# Antibody Fv design against a bacterial single-stranded DNA-binding protein

A proline set between two glutamates, in a strongly acidic loop, marked the binding site on the target, a bacterial single-stranded DNA-binding protein. All structures and effects described here came from a structural model and were plausible but unverified predictions.

Target sequence: MVYVAAETNIRYKGEAMNNCMLTGYLYDDPTIERDEYSEYCEFTLITYEYVRNKKGKKKRYPTYLRLRAWDSGGRTIAKLGREGMKITVNASARNMEPEDDSVIIFRVNQFDFGCLDKE

Starting Fv: VH: EVQLQQSGAELVKPGASVKLSCKASGYTFTNHAIHWVKQRPGQGLEWIGLIIALKGKTYYNEKFKTRATLTVDKSSSTAYMQLSSLTSEDSAVYYCARLHIGGDSYFFAVWGTGTTVTVSS VL: QIVLTQSPALMAASPGEKVTITCSVSSSVNSNYLHWYQQKSETSPKPWIYGASNLASGVPIRFSGSGSGTSYSLTISSLEAEDAATYYCQQFSSSTYTFGGGTKLEIK

The two are predicted to dock like this:
């Protein structure tokens, strides 16, 4: 359960979990954004979902996800990452702007490029 | 570097409308929102609202919701605020601002140069 | 609706004095979302203290911030002439950005 949780009078009970494991390919070369306080690397991840159609055949459905990696991890992804490279991430979904539901990004917690089998 | 350059001072009559601009540079405009803040002398700072540059979605302080309109032009990296039905209470400096990019503290790390609006009869 | 009340609204102090200004919040807020800005005459506000206690870039170490819940403060350990400005607290809560009324600090 992901919800807007500001400093409120009500304490929500129970656990709310926000954790994703994603494997896919870089759609484009990663880019760096900076201000004087922080920096992040942004990239688009192509991932696939296999779904059966009306005739029972599996079809591959692509999804394009926006990812951001802050600090040293972000610098590493920006340095090494190139369009077409495979990457696996552990990420958390997050609003791009506080409490706005129109743009979701995925904050990278951990990542692994694996073996470089495509460039 | 990251900058928010605002349009020049406006002198307007009561009942009129004004459209203020805020040109962003030094960062990817569609990666962040633009906020607007009003400052009257003696009244301090008051948040007006925000616009999500990528999607054009807006959020307003209830006090301004019926009179303020926020828009963007992605091709020129420019945000706009239109204020309608102006009164002397709208005489103020108006800032655009952007949050710090860390995504954790939500403070206004970048402020525009400010636009002074004077409403006089 | 969250209200931030700064105290005092106006003060004057001599160089070398310790100055403390306060920000009272009408209901408890996350201290990570409570910030202070410095504004000098005819300039834009500048981030000064963020997350209640972290100094913004270039802020002298004589400044400090503290607080939690409903009570926050900005302290200058030894006032300098350049510290004359108006200081605003600000918070984010429930999709709303709210500022205090400001504290104008003058040098005697």
């Amino acid at each position: 359960m992901v919800y807007v949780a500001a400093e409120t009078n009500i304490r929500y009970k129970g656990e709310a979990m926000n954790n994703c494991m994603l494997t896919g390919y870089l759609y484009d070369d990663p880019t760096i954004e900076r201000d004087e306080y922080s920096e992040y690397c942004e990239f688009t991840l192509i991932t696939y979902e296999y779904v059966r159609n009306k005739k029972g055949k599996k079809k591959r459905y692509p999804t394009y996800l926006r990812l951001r990696a802050w600090d040293s991890g972000g610098r590493t992804i920006a340095k090494l990452g190139r369009e077409g490279m495979k990457i696996t991430v552990n990420a958390s979904a997050r609003n791009m702007e506080p409490e706005d539901d129109s743009v979701i990004i995925f904050r990278v917690n951990q990542f692994d490029f694996g073996c470089l089998d495509k460039e | 570097e990251v900058q928010l350059q605002q349009s020049g001072a406006e002198l307007v009559k009561p009942g009129a409308s004004v459209k203020l601009s805020c040109k962003a540079s030094g960062y990817t405009f569609t990666n962040h929102a633009i906020h607007w803040v009003k400052q009257r002398p003696g009244q301090g700072l008051e948040w007006i609202g925000l616009i999500i540059a990528l999607k054009g979605k807006t959020y307003y302080n209830e006090k301004f919701k019926t009179r303020a309109t926020l828009t963007v032009d992605k091709s020129s990296s420019t945000a706009y605020m239109q204020l309608s039905s102006l009164t002397s209470e709208d005489s103020a400096v108006y800032y655009c601002a952007r949050l710090h990019i860390g995504g954790d503290s939500y403070f206004f790390a970048v402020w525009g140069t400010g636009t002074t609006v004077t409403v006089s009869s | 609706q969250i209200v931030l009340t700064q105290s005092p609204a106006l003060m004057a102090a001599s160089p070398g004095e310790k100055v403390t200004i306060t920000c009272s919040v009408s209901s408890s807020v996350n201290s990570n979302y409570l910030h202070w800005y410095q504004q000098k005459s005819e300039t834009s506000p500048k981030p000064w203290i963020y997350g209640a206690s972290n100094l913004a870039s270039g802020v002298p170490i004589r400044f400090s911030g503290s607080g939690s819940g409903t009570s926050y403060s900005l302290t200058i350990s030894s006032l300098e002439a350049e510290d004359a400005a108006t200081y605003y607290c600000q918070q984010f809560s429930s999709s709303t950005y709210t500022f205090g009324g400001g504290t104008k600090l003058e040098i005697k």

Residues were numbered sequentially along each chain, not by an antibody scheme. The proline, target P98, lay in the stretch from E97 to V103, which met the heavy-chain CDRs and CDR-L3. A second target segment, E33 to Y40, presented Y37 to both chains, while target R68 and W70 hydrogen-bonded to the heavy-chain backbone. Each variant was built on and compared with the incumbent, the best design up to that point.

1. With light-chain S28Y in place, the binder was predicted to match the starting design. This CDR-L1 position made no lasting contact with the target as either serine or tyrosine, so the ring apparently had nothing to engage.

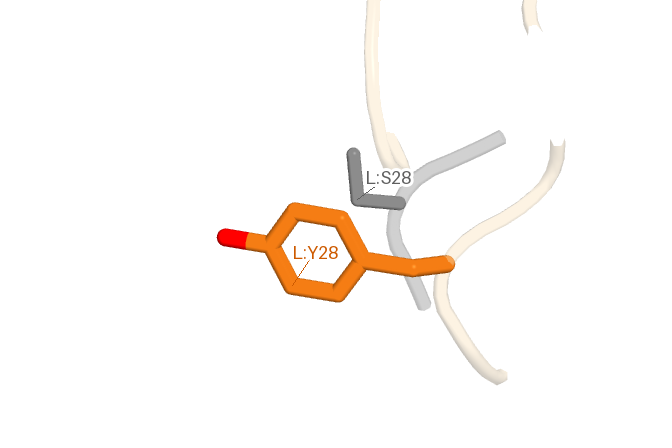
Light-chain S28Y, with the old side chain gray and the new one orange; target residues, blue in close-ups, were too distant to draw. In every panel, a dashed line is a polar contact in that particular model; only those that persist from model to model count as bonds in the text.

2. The expected effect of heavy-chain Y106V on affinity was negligible. The CDR-H3 tyrosine had rested against target P98, which valine only grazed. Contacts gained nearby, including heavy-chain H100 against target D35, may have compensated. The incumbent stayed.

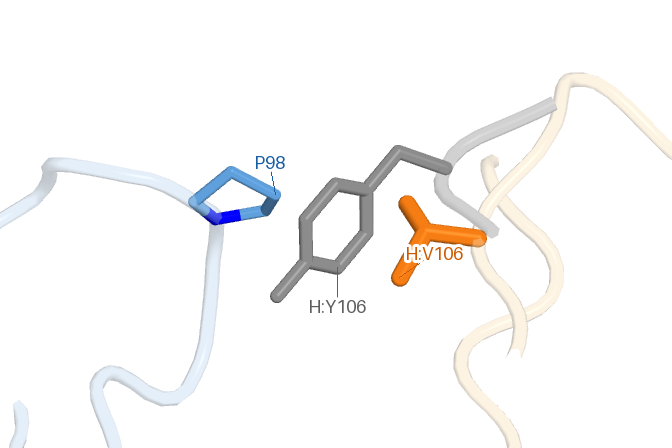
Heavy-chain Y106V beside target P98.

3. In silico, light-chain S95N left affinity about the same and was not kept. In CDR-L3, asparagine preserved the backbone hydrogen bond to target E99 but replaced serine's side-chain hydrogen bond with packing, suggesting that the hydroxyl was dispensable.

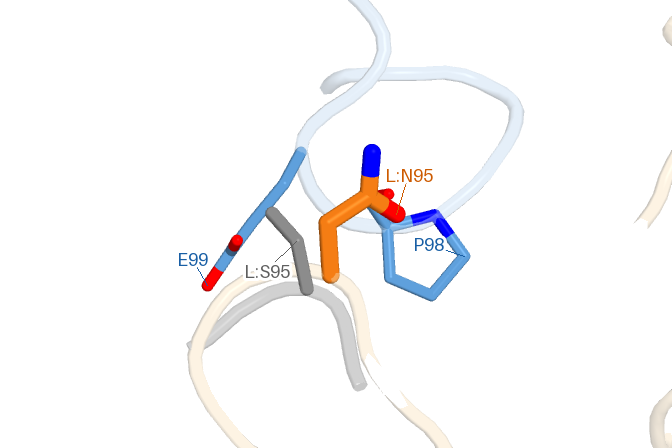
Light-chain S95N with target P98 and E99.

4. With the incumbent as the baseline, heavy-chain Y59F/light-chain Y97P sharply lowered predicted affinity. Heavy-chain Y59 in CDR-H2 had hydrogen-bonded to and lain against target D100, while light-chain Y97 in CDR-L3 had brushed target E97 and P98. The variant could not be placed reliably on the target. Loss of the hydroxyl, distortion of CDR-L3 by proline, or both could have been responsible.

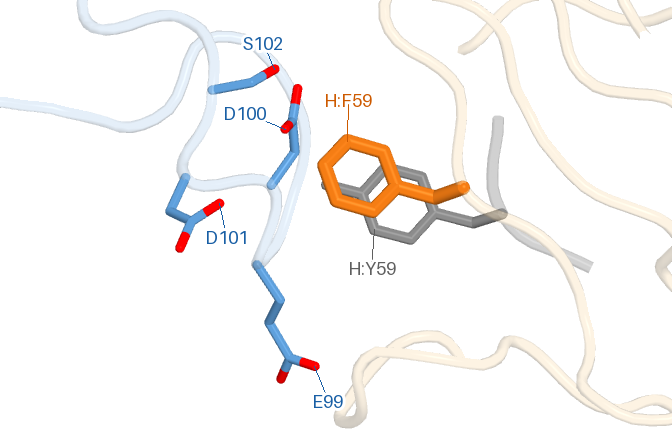
Heavy-chain Y59F with target E99, D100, D101 and S102.

5. When the binder took on light-chain S95M, the result was an improvement in modelled binding. Methionine kept the backbone hydrogen bond to target E99 and lay against both E99 and D100. Asparagine had not reached D100, so the longer, flexible side chain probably helped by covering more of the loop. This variant became the incumbent.

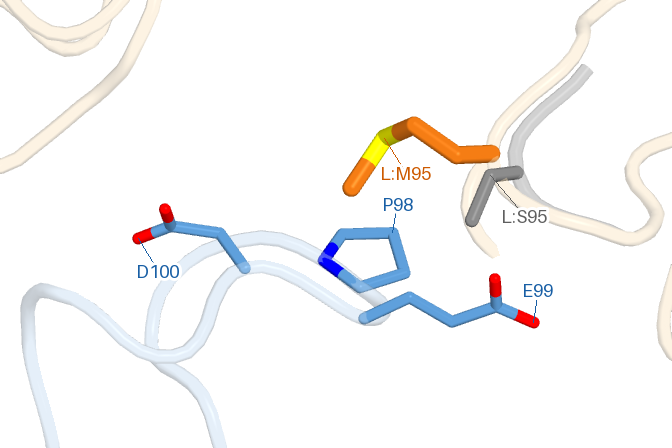
Light-chain S95M with target P98, E99 and D100.

6. Carrying heavy-chain Y27F, the binder was computed to be level with the incumbent, which was retained. In CDR-H1, phenylalanine settled against target E33, which tyrosine had scarcely reached. Heavy-chain H32 switched from target Y40 to E33, and heavy-chain T28 lost a hydrogen bond to E33, seemingly an even exchange.

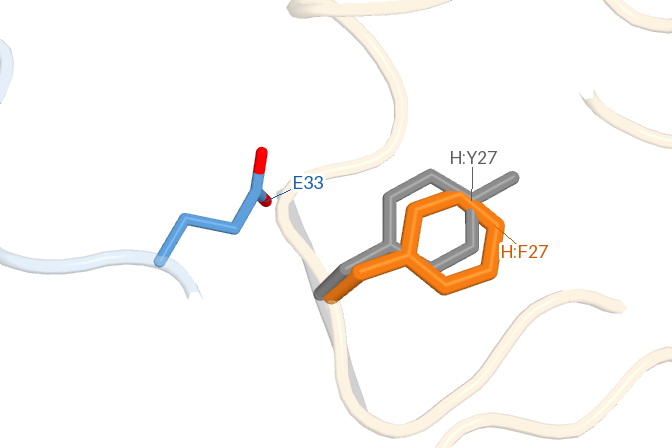
Heavy-chain Y27F beside target E33.

7. No effect on affinity was expected from heavy-chain I101L. The CDR-H3 isoleucine had lain along target R34, D35, S38, E39 and Y40. Leucine gave up S38, E39 and the backbone hydrogen bond to D35 but kept the one to target W70. The exact hydrophobic fit appeared to matter little, and the incumbent stayed.

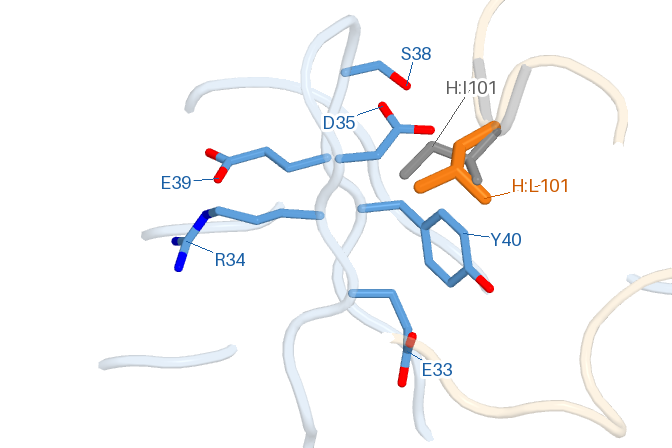
Heavy-chain I101L with target R34, D35, S38, E39 and Y40.

8. In silico, heavy-chain K57Y lowered affinity. The CDR-H2 lysine had formed a salt bridge with target D101, whereas tyrosine leaned on target S102. Neutral packing was probably a poor substitute for a positive charge beside so acidic a loop.

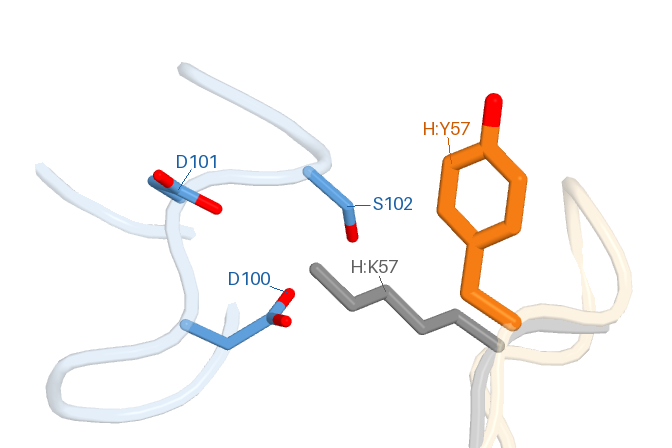
Heavy-chain K57Y with target D100, D101 and S102.

9. Heavy-chain A33G kept predicted affinity at the incumbent's baseline and was not adopted. The CDR-H1 alanine had packed against target E97, and glycine made a backbone hydrogen bond to it instead, which may have offset the missing methyl group.

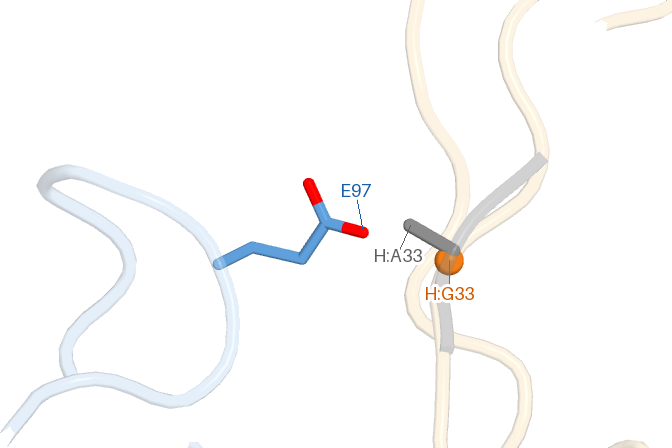
Heavy-chain A33G beside target E97.

10. Giving the binder heavy-chain Y59R/light-chain S57L resulted in weaker modelled binding. Arginine replaced tyrosine's hydrogen bond and packing at target D100 with a salt bridge. Leucine, in CDR-L2, added contact with target E36 and a backbone hydrogen bond to Y37. However, light-chain M95 lost target D100, and light-chain P47 lost target Y37. The lost packing may have outweighed the gains, though neither substitution was tested alone.

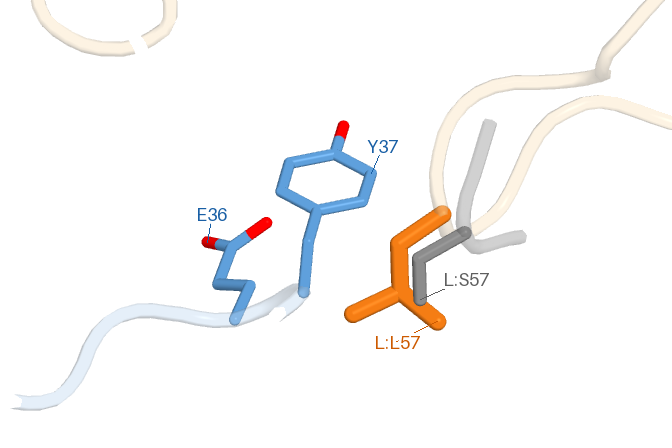
Light-chain S57L with target E36 and Y37.

11. With heavy-chain I101D in place, the binder was predicted to outperform the incumbent. Aspartate gave up isoleucine's packing along target R34 to Y40 and formed salt bridges with target R68 and R94. It also lay against target W70 while keeping the backbone hydrogen bond there, and heavy-chain Y106 gained a hydrogen bond to target R94. Since leucine had changed little, the benefit probably came from matching a basic patch in an otherwise acidic site. The substitution was carried forward.

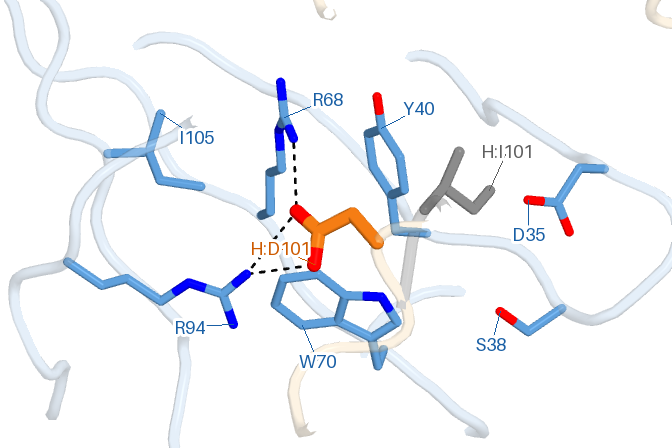
Heavy-chain I101D with target D35, Y40, R68, W70 and R94.

12. The computed effect of light-chain S94R/M95N on affinity was severely detrimental. Light-chain position 94 only skimmed target E99 before and after, while asparagine at 95 held E99 but lost methionine's contact with target D100. That loss probably contributed, but the contacts did not explain the size of the drop, and arginine's share could not be separated.

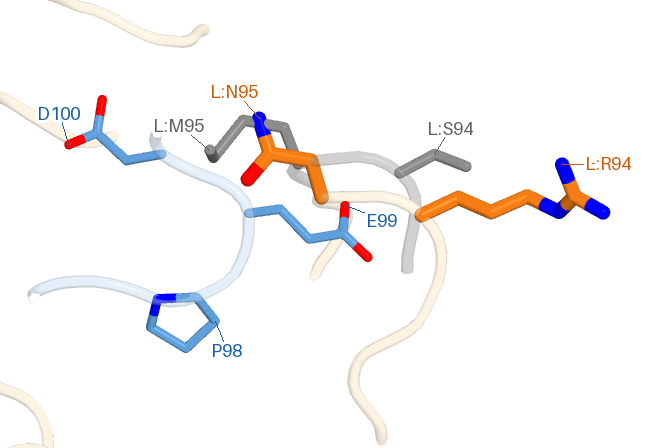
Light-chain S94R/M95N with target P98, E99 and D100.

13. In silico, heavy-chain L99I reduced affinity. The CDR-H3 leucine had sat against target P98, whereas isoleucine merely brushed target E97. Heavy-chain D101 also lost its salt bridge to target R94 and its packing against W70. Branching closer to the backbone may have spoiled the fit to the proline and shifted CDR-H3.

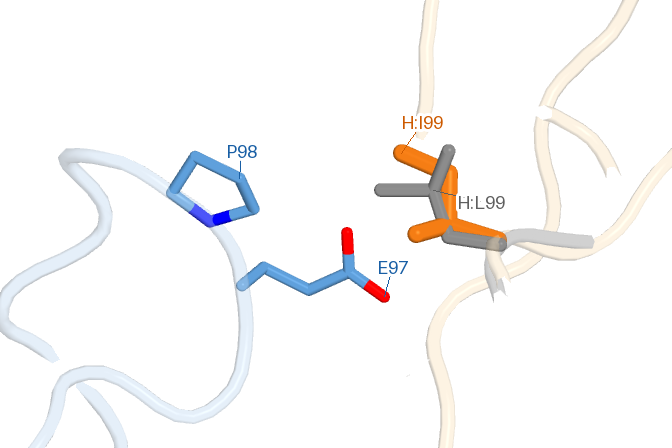
Heavy-chain L99I with target E97 and P98.

14. Relative to the incumbent, heavy-chain K55N held predicted affinity steady and was not kept. Packing against target S102 and V103 gave way to a hydrogen bond with S102. Unlike heavy-chain K57, this CDR-H2 lysine had no salt bridge to lose, which may explain the tolerance.

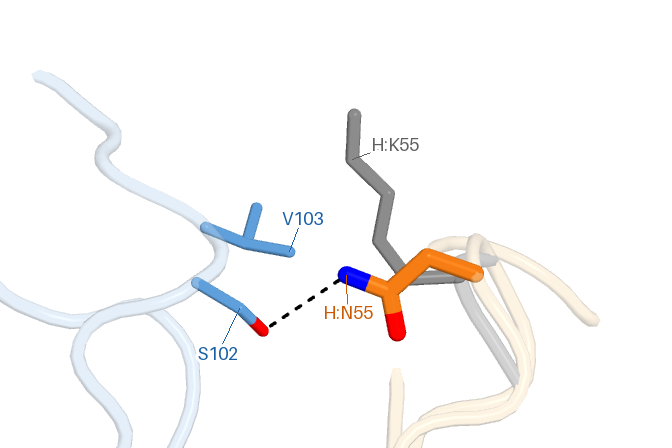
Heavy-chain K55N with target S102 and V103.

15. When the binder took on heavy-chain Y106I/light-chain S57L, modelled binding improved. Isoleucine stayed against target P98 but dropped tyrosine's contacts with target R94, and leucine, like serine, lay against target Y37. Heavy-chain D104 gained salt bridges to target R94 and R107, while heavy-chain D101 lost its own to R94. Removing the ring may have opened the arginines to D104, but valine at the same position had been neutral on an earlier incumbent, and neither substitution could be credited alone. Both were carried forward.

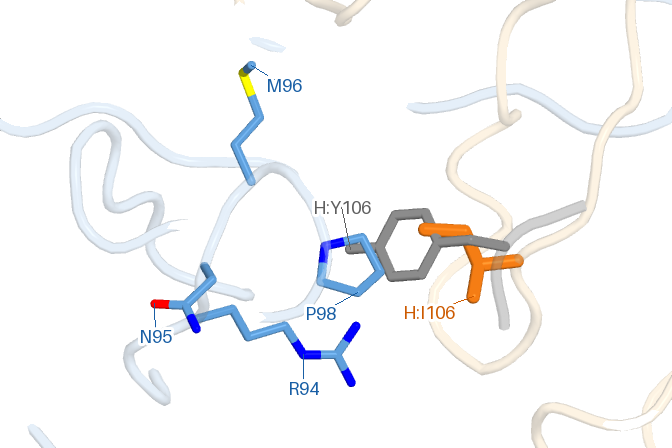
Heavy-chain Y106I with target R94, N95, M96 and P98.

16. With heavy-chain I52T in place, the binder was predicted to fall far short of the incumbent. The CDR-H2 isoleucine had pressed against target E97 and D100, which the smaller, more polar threonine hardly reached. Heavy-chain H32 and D101 also stopped packing against target Y40, suggesting that the isoleucine helped seat the wider interface.

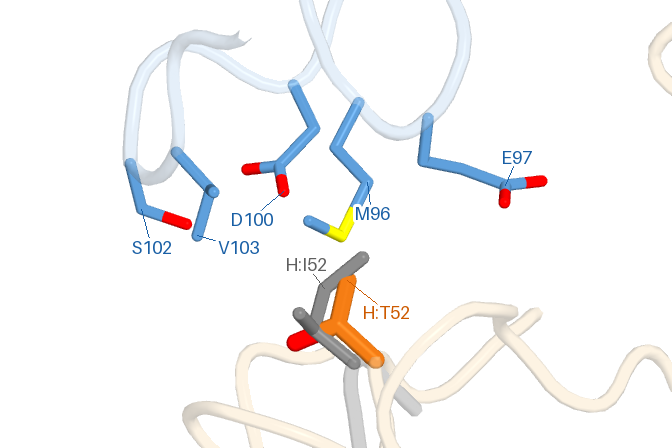
Heavy-chain I52T with target M96, E97, D100, S102 and V103.

The best design overall was variant 15, which combined heavy-chain I101D/Y106I with light-chain S57L/S95M. It was predicted to bind far better than the starting Fv, with a confidently modelled interface.

Final Fv: VH: EVQLQQSGAELVKPGASVKLSCKASGYTFTNHAIHWVKQRPGQGLEWIGLIIALKGKTYYNEKFKTRATLTVDKSSSTAYMQLSSLTSEDSAVYYCARLHDGGDSIFFAVWGTGTTVTVSS VL: QIVLTQSPALMAASPGEKVTITCSVSSSVNSNYLHWYQQKSETSPKPWIYGASNLALGVPIRFSGSGSGTSYSLTISSLEAEDAATYYCQQFSSMTYTFGGGTKLEIK

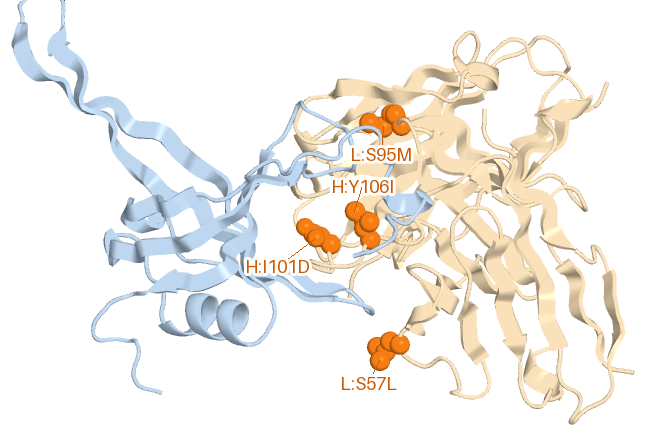
The final complex, with the target pale blue, the binder pale orange and the side chains that differed from the start as orange spheres.

At the target's acidic loop, the predictions favored close packing backed by polar partners. Heavy-chain I52 and light-chain M95 supplied nonpolar bulk against target E97, E99 and D100, while heavy-chain L99 and I106 and light-chain F92 surrounded target P98. Heavy-chain K57 offered a positive charge to target D101, and heavy-chain Y59 a ring and hydroxyl to D100.

At the target's basic patch, they favored acidic side chains in CDR-H3, with heavy-chain D101 facing target R68 and heavy-chain D104 facing target R94 and R107. Target Y37 sat among largely nonpolar partners, including heavy-chain F107 and light-chain L57.

The predictions argued against a small polar residue at heavy-chain 52, β-branching at heavy-chain 99 and loss of the charge at heavy-chain 57. Replacing heavy-chain Y59 or light-chain S94, M95 or Y97 also looked risky, although that evidence came only from paired substitutions.